A nanobody against a bacterial SGNH hydrolase-type esterase

The landmark of this site is a phenylalanine on a helix of the target, an SGNH hydrolase-type esterase domain-containing protein from bacteria. Around it lie nonpolar leucine, isoleucine, alanine and valine side chains, edged by acidic residues and a few lysines. The binder is a nanobody, which reaches the patch with its three variable loops, CDR1, CDR2 and CDR3. Every structure and every binding outcome below was computed; nothing here was measured.

Target: MRRSIFILASLIIISCSPLRQYQYLPEVKAWETEIQKFEQLDNKERYPAESVMFAGSSSIRLWSALKEDMAPYPVIQRGYGGAKLSDFAVYADRIFDPHKCSAIAIFIANDIVGSEKDKSPEEVLTLYKSVIKTIRKNQPETPVFWIAITPTSSRWKVWPEIQKANNLIKEYCDNSKNLYFIKTDLAFLDEDGKPINEFFRDDLLHLNADGYAVWKKIIKDELDRVLKHN

Starting nanobody: QVQLVESGGGLVQAGASLRLSCAASGSTESILPLIMGWYRQAPGKQRELVAAIGVPSDGTNYADSVKGRFTISRDRAKNMVYLQMNSLKPEDTAVYYCNFLVLYGTKTHRSWGQGTQVTVSS

The two are predicted to dock like this:
């Protein structure tokens, strides 16, 4: 009986600290300046209580028409270029704690890029669960949406791993209260199952304005479905 | 389903101009056109992109062989796309196809017109 309690306590301690391996890394600490810019905006600007927060990586940062596209929803925009879940999860309390939102939408695409430092799809899910745990401390009922990671020609070699990460997160959302998966991914594939490059900038990675029109339609329809049901 | 109808093809001499038009008709469904364009196919060759225009951006893309001679444009109100073809060459002889890339639900689809013949005599 006492042996089983010690084994369980050890597993709980290991399970509760996925951020320990990341929080002191120089490449994670290097984001401090970007997070301080967000905190300056939090001090300077005031947002309605019904605002929808869009957070994550460069496709959030580069969405220059976000406010217009999401009207009439007021929006909070908190994207930084190159964001990975390993740094985003470390800073999640500083990103989310200043705000109480009607919804949160998250896009983070840099954990699986085709490098030796790529995370497994399972580690992506583990880090996303850590972000959700942080959000739930102050926002226990707020709808949180994962925007599917986009299939791109620039990362096509690792698309199977990216798709597995999307699928794990979808399953997590489907089995969790007030978590949602926004299925933006398949719209970027043609009938041959290849990326539609016309939606991307010259880097074949970042969305152009026509690619954001896909996001606008699909994301707004999902926000309407969940938020206007009241 | 979107139905596309091309017009404006014909037989012309080298150096002449033609203007192709493409009109979308049909479906009452919520179909969002995202990219409109023109492709061409000469006998014995693969269909190739000529010009494309993004709907929200109005950004254009041209094949190298037509840059400076062809201009794509659209009418925002009518869901029409046009191809102004100047300084036509015998090498431009092909069937020209209108193509719309449309969002329906969470997927995109390509719609094609039946094509219009352009013949440039030397």
């Amino acid at each position: 009986m006492r042996r089983s309690i010690f084994i369980l306590a050890s597993l709980i301690i290991i399970s509760c600290s996925p951020l320990r391996q990341y929080q002191y890394l120089p490449e994670v600490k290097a984001w401090e300046t970007e997070i301080q810019k967000f905190e300056q905006l939090d001090n300077k600007e005031r947002y309605p209580a019904e605002s929808v927060m869009f957070a994550g990586s460069s496709s959030i940062r580069l969405w220059s028409a976000l406010k217009e596209d999401m009207a009439p929803y007021p929006v909070i925009q908190r994207g930084y270029g190159g964001a990975k879940l390993s740094d985003f999860a470390v800073y999640a309390d500083r990103i989310f704690d200043p705000h109480k939102c009607s919804a949160i939408a998250i896009f983070i695409a840099n954990d699986i890029v085709g490098s030796e430092k790529d995370k497994s799809p399972e580690e992506v899910l583990t880090l996303y669960k850590s972000v959700i745990k942080t959000i739930r401390k102050n926002q226990p009922e707020t709808p949180v949406f994962w925007i599917a990671i986009t299939p791109t020609s620039s990362r096509w070699k690792v698309w199977p791993e990216i798709q597995k990460a999307n699928n794990l997160i979808k399953e997590y959302c489907d089995n969790s209260k007030n978590l949602y998966f926004i299925k933006t991914d398949l719209a970027f594939l043609d009938e041959d199952g290849k990326p539609i490059n016309e939606f991307f900038r010259d880097d074949l990675l970042h969305l152009n304005a026509d690619g954001y029109a896909v996001w606008k339609k699909i994301i707004k329809d999902e926000l309407d479905r969940v938020l206007k049901h009241n | 389903q979107v139905q596309l109808v091309e017009s404006g093809g014909g037989l012309v001499q080298a150096g002449a101009s033609l203007r192709l038009s493409c009109a979308a008709s049909g479906s009452t469904e919520s179909i969002l056109p995202l990219i409109m364009g023109w492709y061409r196919q000469a006998p014995g060759k693969q269909r190739e992109l000529v010009a494309a225009i993004g709907v929200p951006s109005d950004g254009t893309n041209y094949a190298d062989s037509v840059k400076g001679r062809f201009t794509i444009s659209r009418d925002r109100a009518k869901n029409m796309v046009y191809l102004q073809m100047n300084s036509l060459k015998p090498e431009d002889t092909a069937v020209y196809y209108c193509n719309f890339l449309v969002l329906y639900g969470t997927k995109t689809h390509r719609s094609w017109g039946q094509g219009t013949q352009v013949t440039v005599s030397s």

Residues are counted straight along each chain, not by an antibody numbering scheme. The phenylalanine is the target's F199. In the starting model, the binder's L34 and I35 (CDR1) and L101 and T108 (CDR3) all touched it. L32 lay on the target's K217, and L103 on K217 and I218. In CDR2, P56 rested on the target's D210 and A213, while S57 hydrogen-bonded to D210 through both backbone and side chain. Further along CDR3, T106 shared a backbone-to-backbone hydrogen bond with the target's A187, K107 lay on L186, and R110 formed a salt bridge with E198. This design was the first parent.

1. The first mutant carried one CDR3 swap, T106L. It was predicted to be tolerated, ranking about level with the parent, which stayed in place. T106 had touched the target's I218 and bonded to A187 backbone to backbone. L106 kept both contacts and added one with K183. The bond to A187 probably survived because it does not use the side chain.

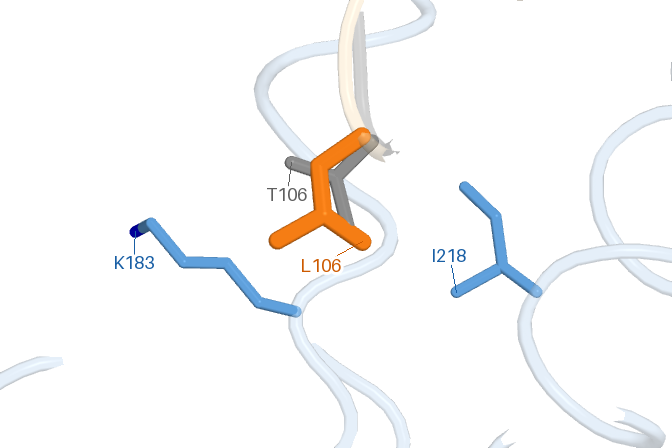
Close-up of T106L, with the old side chain in gray, the new one in orange and the target's K183 and I218 in blue. Dashes in these pictures mark polar contacts in a single prediction; the discussion ignores those that don't recur across predictions.

2. The next mutant combined L34T in CDR1 with L101P + L103G + T108E in CDR3. The prediction was damaging: it ranked far worse, and the parent was kept. L34 and L101 had both rested on the target's F199, L103 on K217 and I218, and T108 on A187 and F199. The model found no arrangement for the mutant that it could trust, so there are no new contacts to read. One likely factor is the loss of nonpolar surface, since glycine at 103 has no side chain to offer, but the four swaps cannot be told apart.

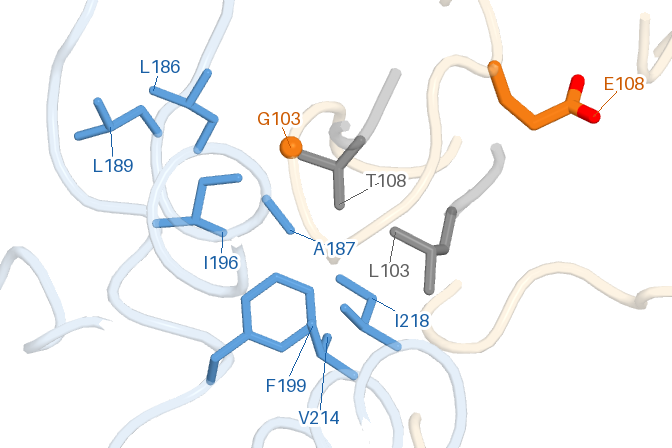
L103G and T108E laid onto the parent's pose, near the target's A187, F199 and I218.

3. Here G54A + P56T in CDR2 joined K107R + T108Y in CDR3. This mutant was expected to reduce affinity severely, and the parent did not change. The whole nanobody shifted on the target. A54 still only grazed D210, T56 lost the steady contact P56 had made, and R107 bonded to the backbone of the target's D190. Y108 now lay across A187, I196 and F199, but L32 and L34 let go of K217 and F199, and S57 lost its side-chain bond to D210. Tyrosine's bulk may have helped push the loops out of place, though the swaps were not separated.

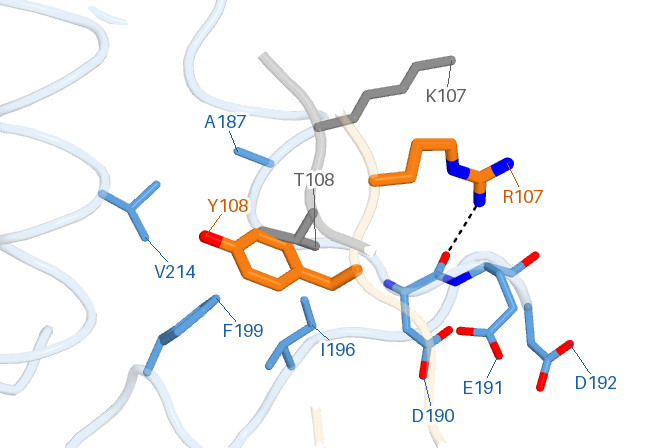
Close-up of T108Y and K107R, with the target's A187, D190, I196 and F199.

4. A single CDR2 swap, G54N, came next. It ranked better in the predictions, and this mutant became the parent. G54 had merely brushed the target's D210; N54 hydrogen-bonded to it and rested against it. That is a plausible source of the gain, since asparagine brings a polar side chain to an acidic residue where glycine has none. There were costs: I35 and T108 lost contact with F199, and R110 lost its salt bridge with E198.

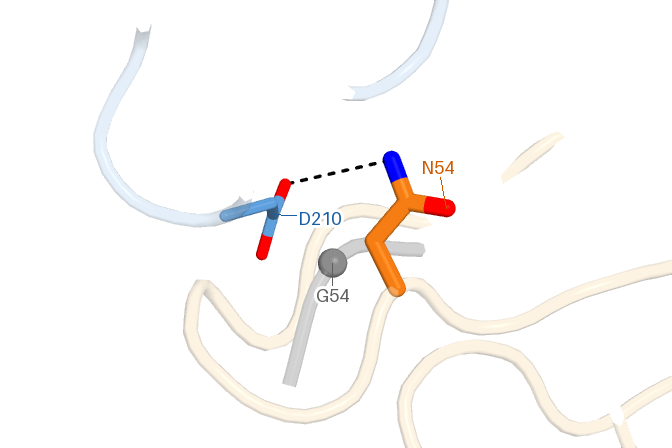
Close-up of G54N beside the target's D210.

5. This mutant held L32P + I35V in CDR1 and L101M + R110E in CDR3. Its predicted effect was strongly negative, so the parent with N54 remained. In that parent, L32 touched the target's K217, I35 touched E198, L101 lay on I196 and F199, and R110 formed a salt bridge with E191. The mutant's binding arrangement could not be modelled with confidence. R110E probably hurt, because it set a negative charge near the target's own glutamates, but its share of the drop is unknown.

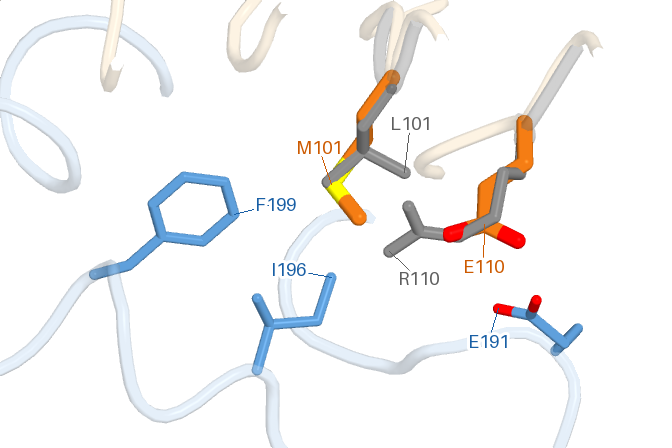
L101M and R110E laid onto the parent's pose, near the target's E191, I196 and F199.

6. S57M in CDR2 was tried together with L101D + T106V + T108A in CDR3. The mutant ranked far worse by prediction, and the parent stood. S57 had bonded to the target's D210, L101 had rested on I196 and F199, T106 had paired with A187, and the side chain of T108 had bonded to the backbones of A187 and L189. Again no trustworthy arrangement emerged. Methionine cannot replace serine's side-chain hydrogen bond to D210, which may be part of the reason; the other swaps may matter as much.

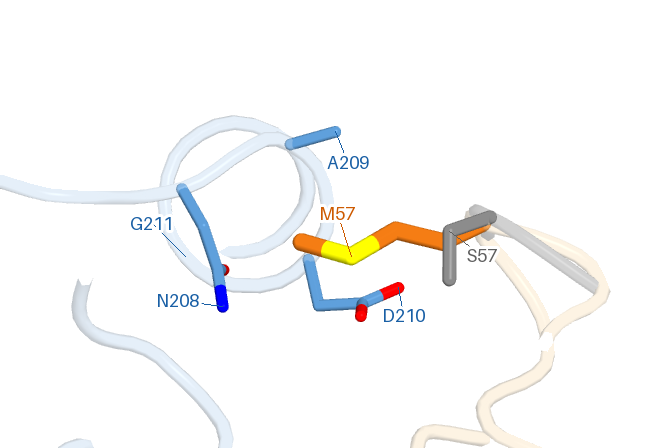
S57M laid onto the parent's pose, near the target's A209 and D210.

7. The swaps N54G + P56A in CDR2 and K107R in CDR3 were made together. This mutant was expected to enhance affinity, and it became the parent, with glycine back at 54. G54 again only skimmed the target's D210. A56 settled on A209 and D210 and gained a backbone hydrogen bond to D210, while R107 stayed on L186 as K107 had. I35 regained F199, though R110 lost its salt bridge with E191. The smaller alanine may have let CDR2 sit better against D210, but the trial does not show which swap brought the gain.

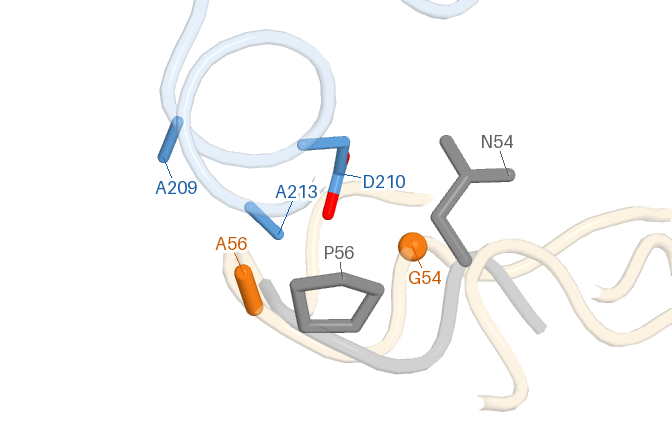
Close-up of P56A and N54G, with the target's A209, D210 and A213.

8. Four swaps came next, E29D in CDR1, D58G in CDR2 and Y104E + R110N in CDR3. The combination was predicted to be advantageous, and all four were carried into the new parent. Positions 29, 58 and 104 had no steady contact with the target before or after. At 110, the arginine had only skimmed the target's E191 and E198, whereas N110 hydrogen-bonded to E191. That bond may account for some of the gain, as an uncharged amide can pair with an acid, but the contacts say nothing about the other three.

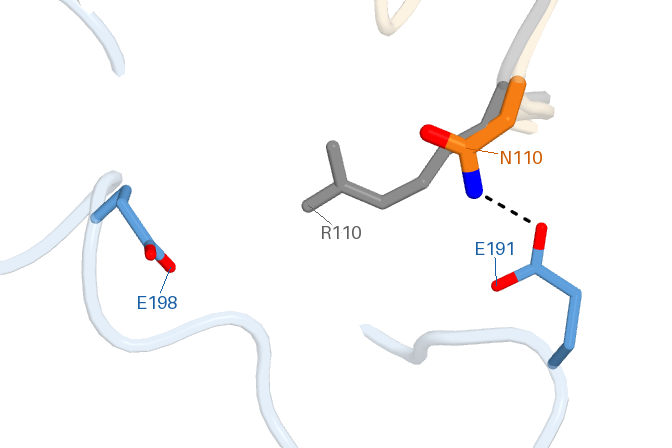
Close-up of R110N, with the target's E191 and E198.

9. T106V was tested alone in CDR3. It made next to no difference to the predicted ranking, and the parent was retained. T106 had touched the target's K183 and I218 and held A187 backbone to backbone; V106 did all of the same. The unchanged contacts fit the unchanged rank.

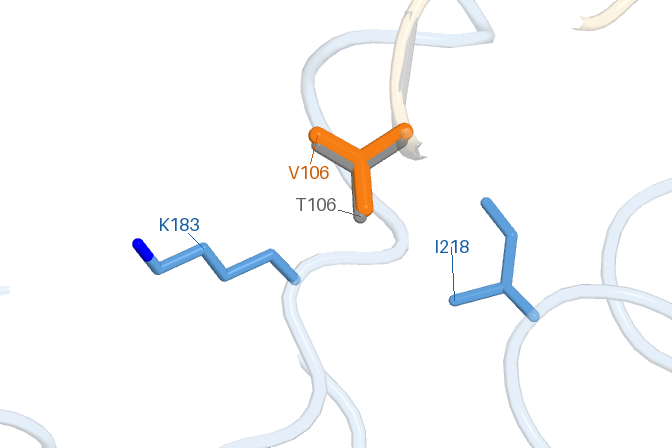
Close-up of T106V, with the target's K183 and I218.

10. The neighboring CDR3 residue was changed in G105D. This swap was also predicted to be tolerated, level with the parent, which was not replaced. G105 had only grazed the target's I218, and D105 did no more. With so little contact at stake, a small effect is unsurprising.

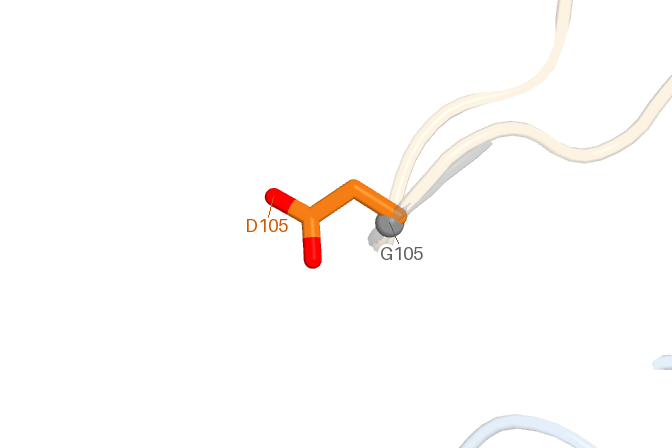
Close-up of G105D, with no target residue near enough to be drawn.

11. In CDR1, D29W exchanged a small acid for a large aromatic. The mutant ranked about the same in the predictions, and D29 stayed in the parent. Neither side chain made steady contact with the target, so tryptophan's size and ring probably had nothing to work on.

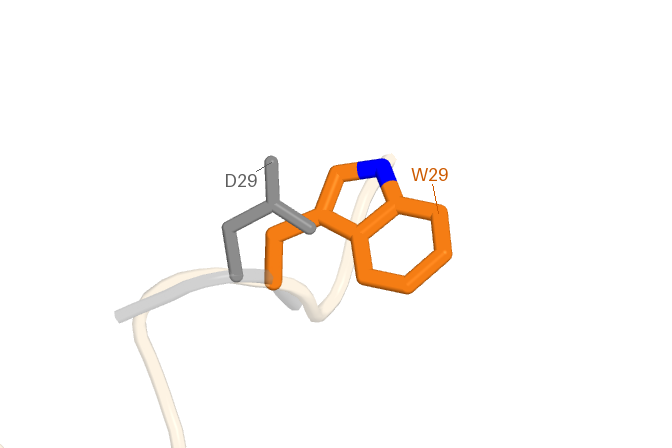
Close-up of D29W, with no target residue near enough to be drawn.

12. T108Y was now made by itself in CDR3. It was predicted to be highly damaging, and the parent kept its threonine. T108 had rested on the target's A187 and used its side chain to bond to that residue's backbone. Y108 lost both contacts and lay on I196 instead, while L101 lost I196 and R107 lost L186. The larger ring probably did not fit where threonine had, and this time no other swap shares the blame.

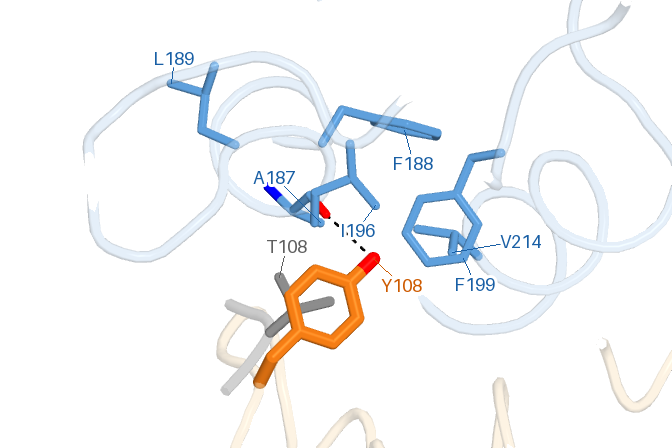
Close-up of T108Y, with the target's A187, I196 and F199.

13. L34M in CDR1, A56I in CDR2 and L103F in CDR3 formed the next mutant. It ranked far worse by prediction, leaving the parent as it was. Yet M34 still touched the target's F199 and A213, losing only V214; I56 kept every contact of A56; and F103 kept those of L103 and added A187. T106 did lose I218. These contacts do not explain so large a fall, and the swaps were not separated.

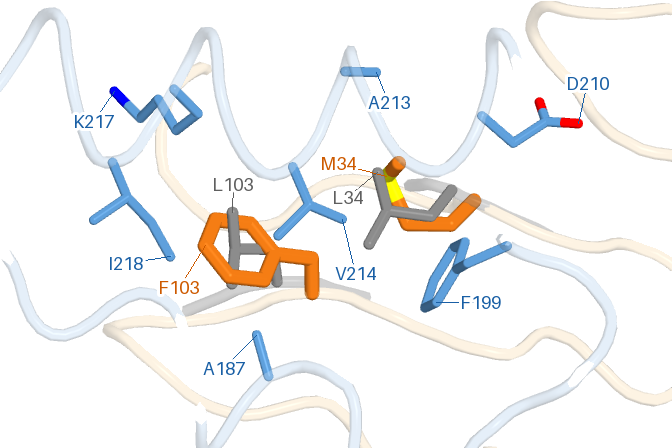
Close-up of L103F and L34M, with the target's A187, F199, V214 and I218.

14. L34R + I35N in CDR1 were combined with T106L in CDR3. The predicted effect was negative, and the parent held its place. R34 kept the contacts of L34 with the target's F199, A213 and V214, and L106 matched T106. N35, however, touched only E198, where I35 had also reached F199 and D210. L101 moved off I196 and F199 onto E198. The loss of nonpolar contact with F199 is a reasonable suspect, though not an isolated one.

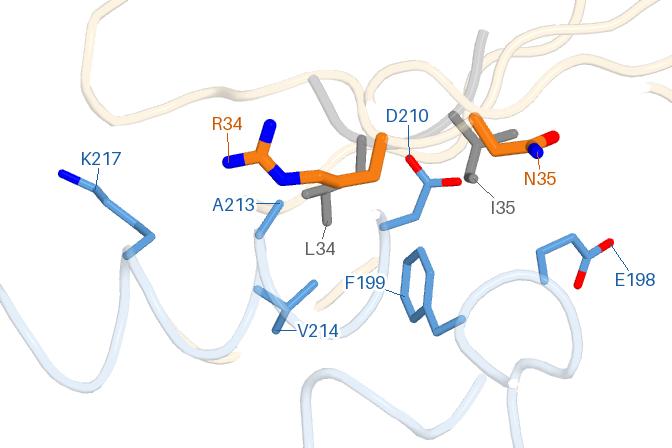
Close-up of L34R and I35N, with the target's E198, F199, D210 and V214.

15. I35R was tried alone in CDR1. It was predicted to be tolerated, with no clear change in rank, and the parent remained. I35 had rested on the target's E198, F199 and D210; R35 gave up the last two but formed a salt bridge with E198. The new pairing of opposite charges may have roughly paid for the contact that was lost.

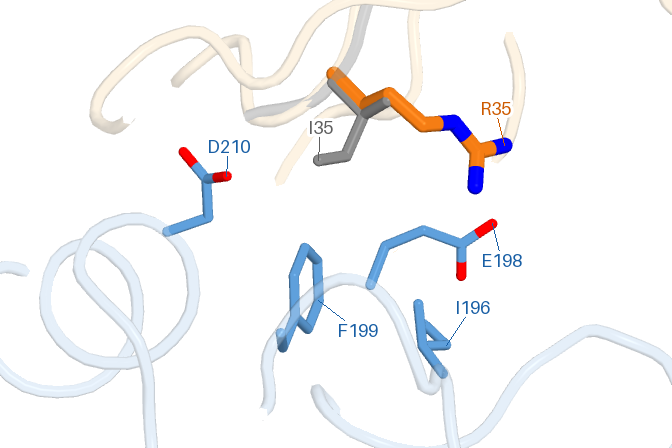
Close-up of I35R, with the target's E198, F199 and D210.

The best design was therefore the mutant from paragraph 8. It differs from the starting nanobody by E29D + P56A + D58G + Y104E + K107R + R110N, with the original G54 restored, and it was predicted to rank far better than the start.

Final nanobody: QVQLVESGGGLVQAGASLRLSCAASGSTDSILPLIMGWYRQAPGKQRELVAAIGVASGGTNYADSVKGRFTISRDRAKNMVYLQMNSLKPEDTAVYYCNFLVLEGTRTHNSWGQGTQVTVSS

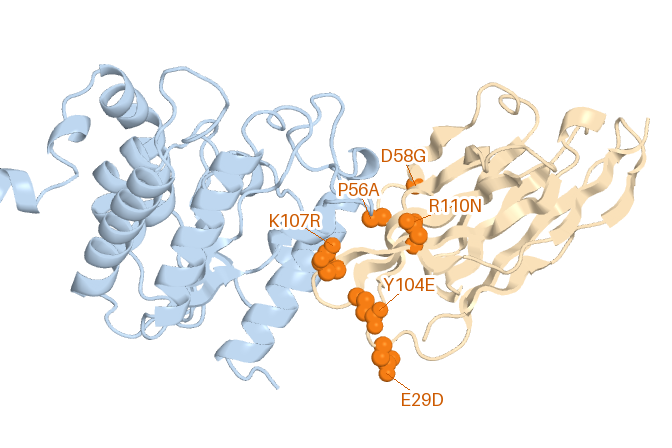
The whole final complex, with the target in pale blue, the binder in pale orange and the side chains that differ from the start as orange spheres.

What does this target want from a binder? The predictions favor nonpolar side chains facing F199 and its neighbors, supplied by L34, I35 and L101, with L103 on V214, K217 and I218. Mutants that changed L34, L101 or L103 all ranked worse, but always with other swaps alongside. Position 35 is more forgiving, since arginine was tolerated there, apparently by pairing with E198.

Position 108 gives the clearest lesson: keep the small, hydrogen-bonding threonine against A187, and avoid tyrosine, which was damaging even alone. D210 is best met by CDR2, through S57 and a compact residue at 56. Alanine was part of a gain there, while threonine and isoleucine appeared only in mutants that fell. At 54, asparagine helped by itself, yet glycine also served in the best design.

Near E191 and E198, position 110 favors a side chain that can pair with an acid, such as asparagine, and a negative charge there is best avoided. Position 106 accepted threonine, leucine or valine while its backbone held A187. Positions 29 and 105 tolerated the single swaps tried, so they offer freedom but little predicted gain.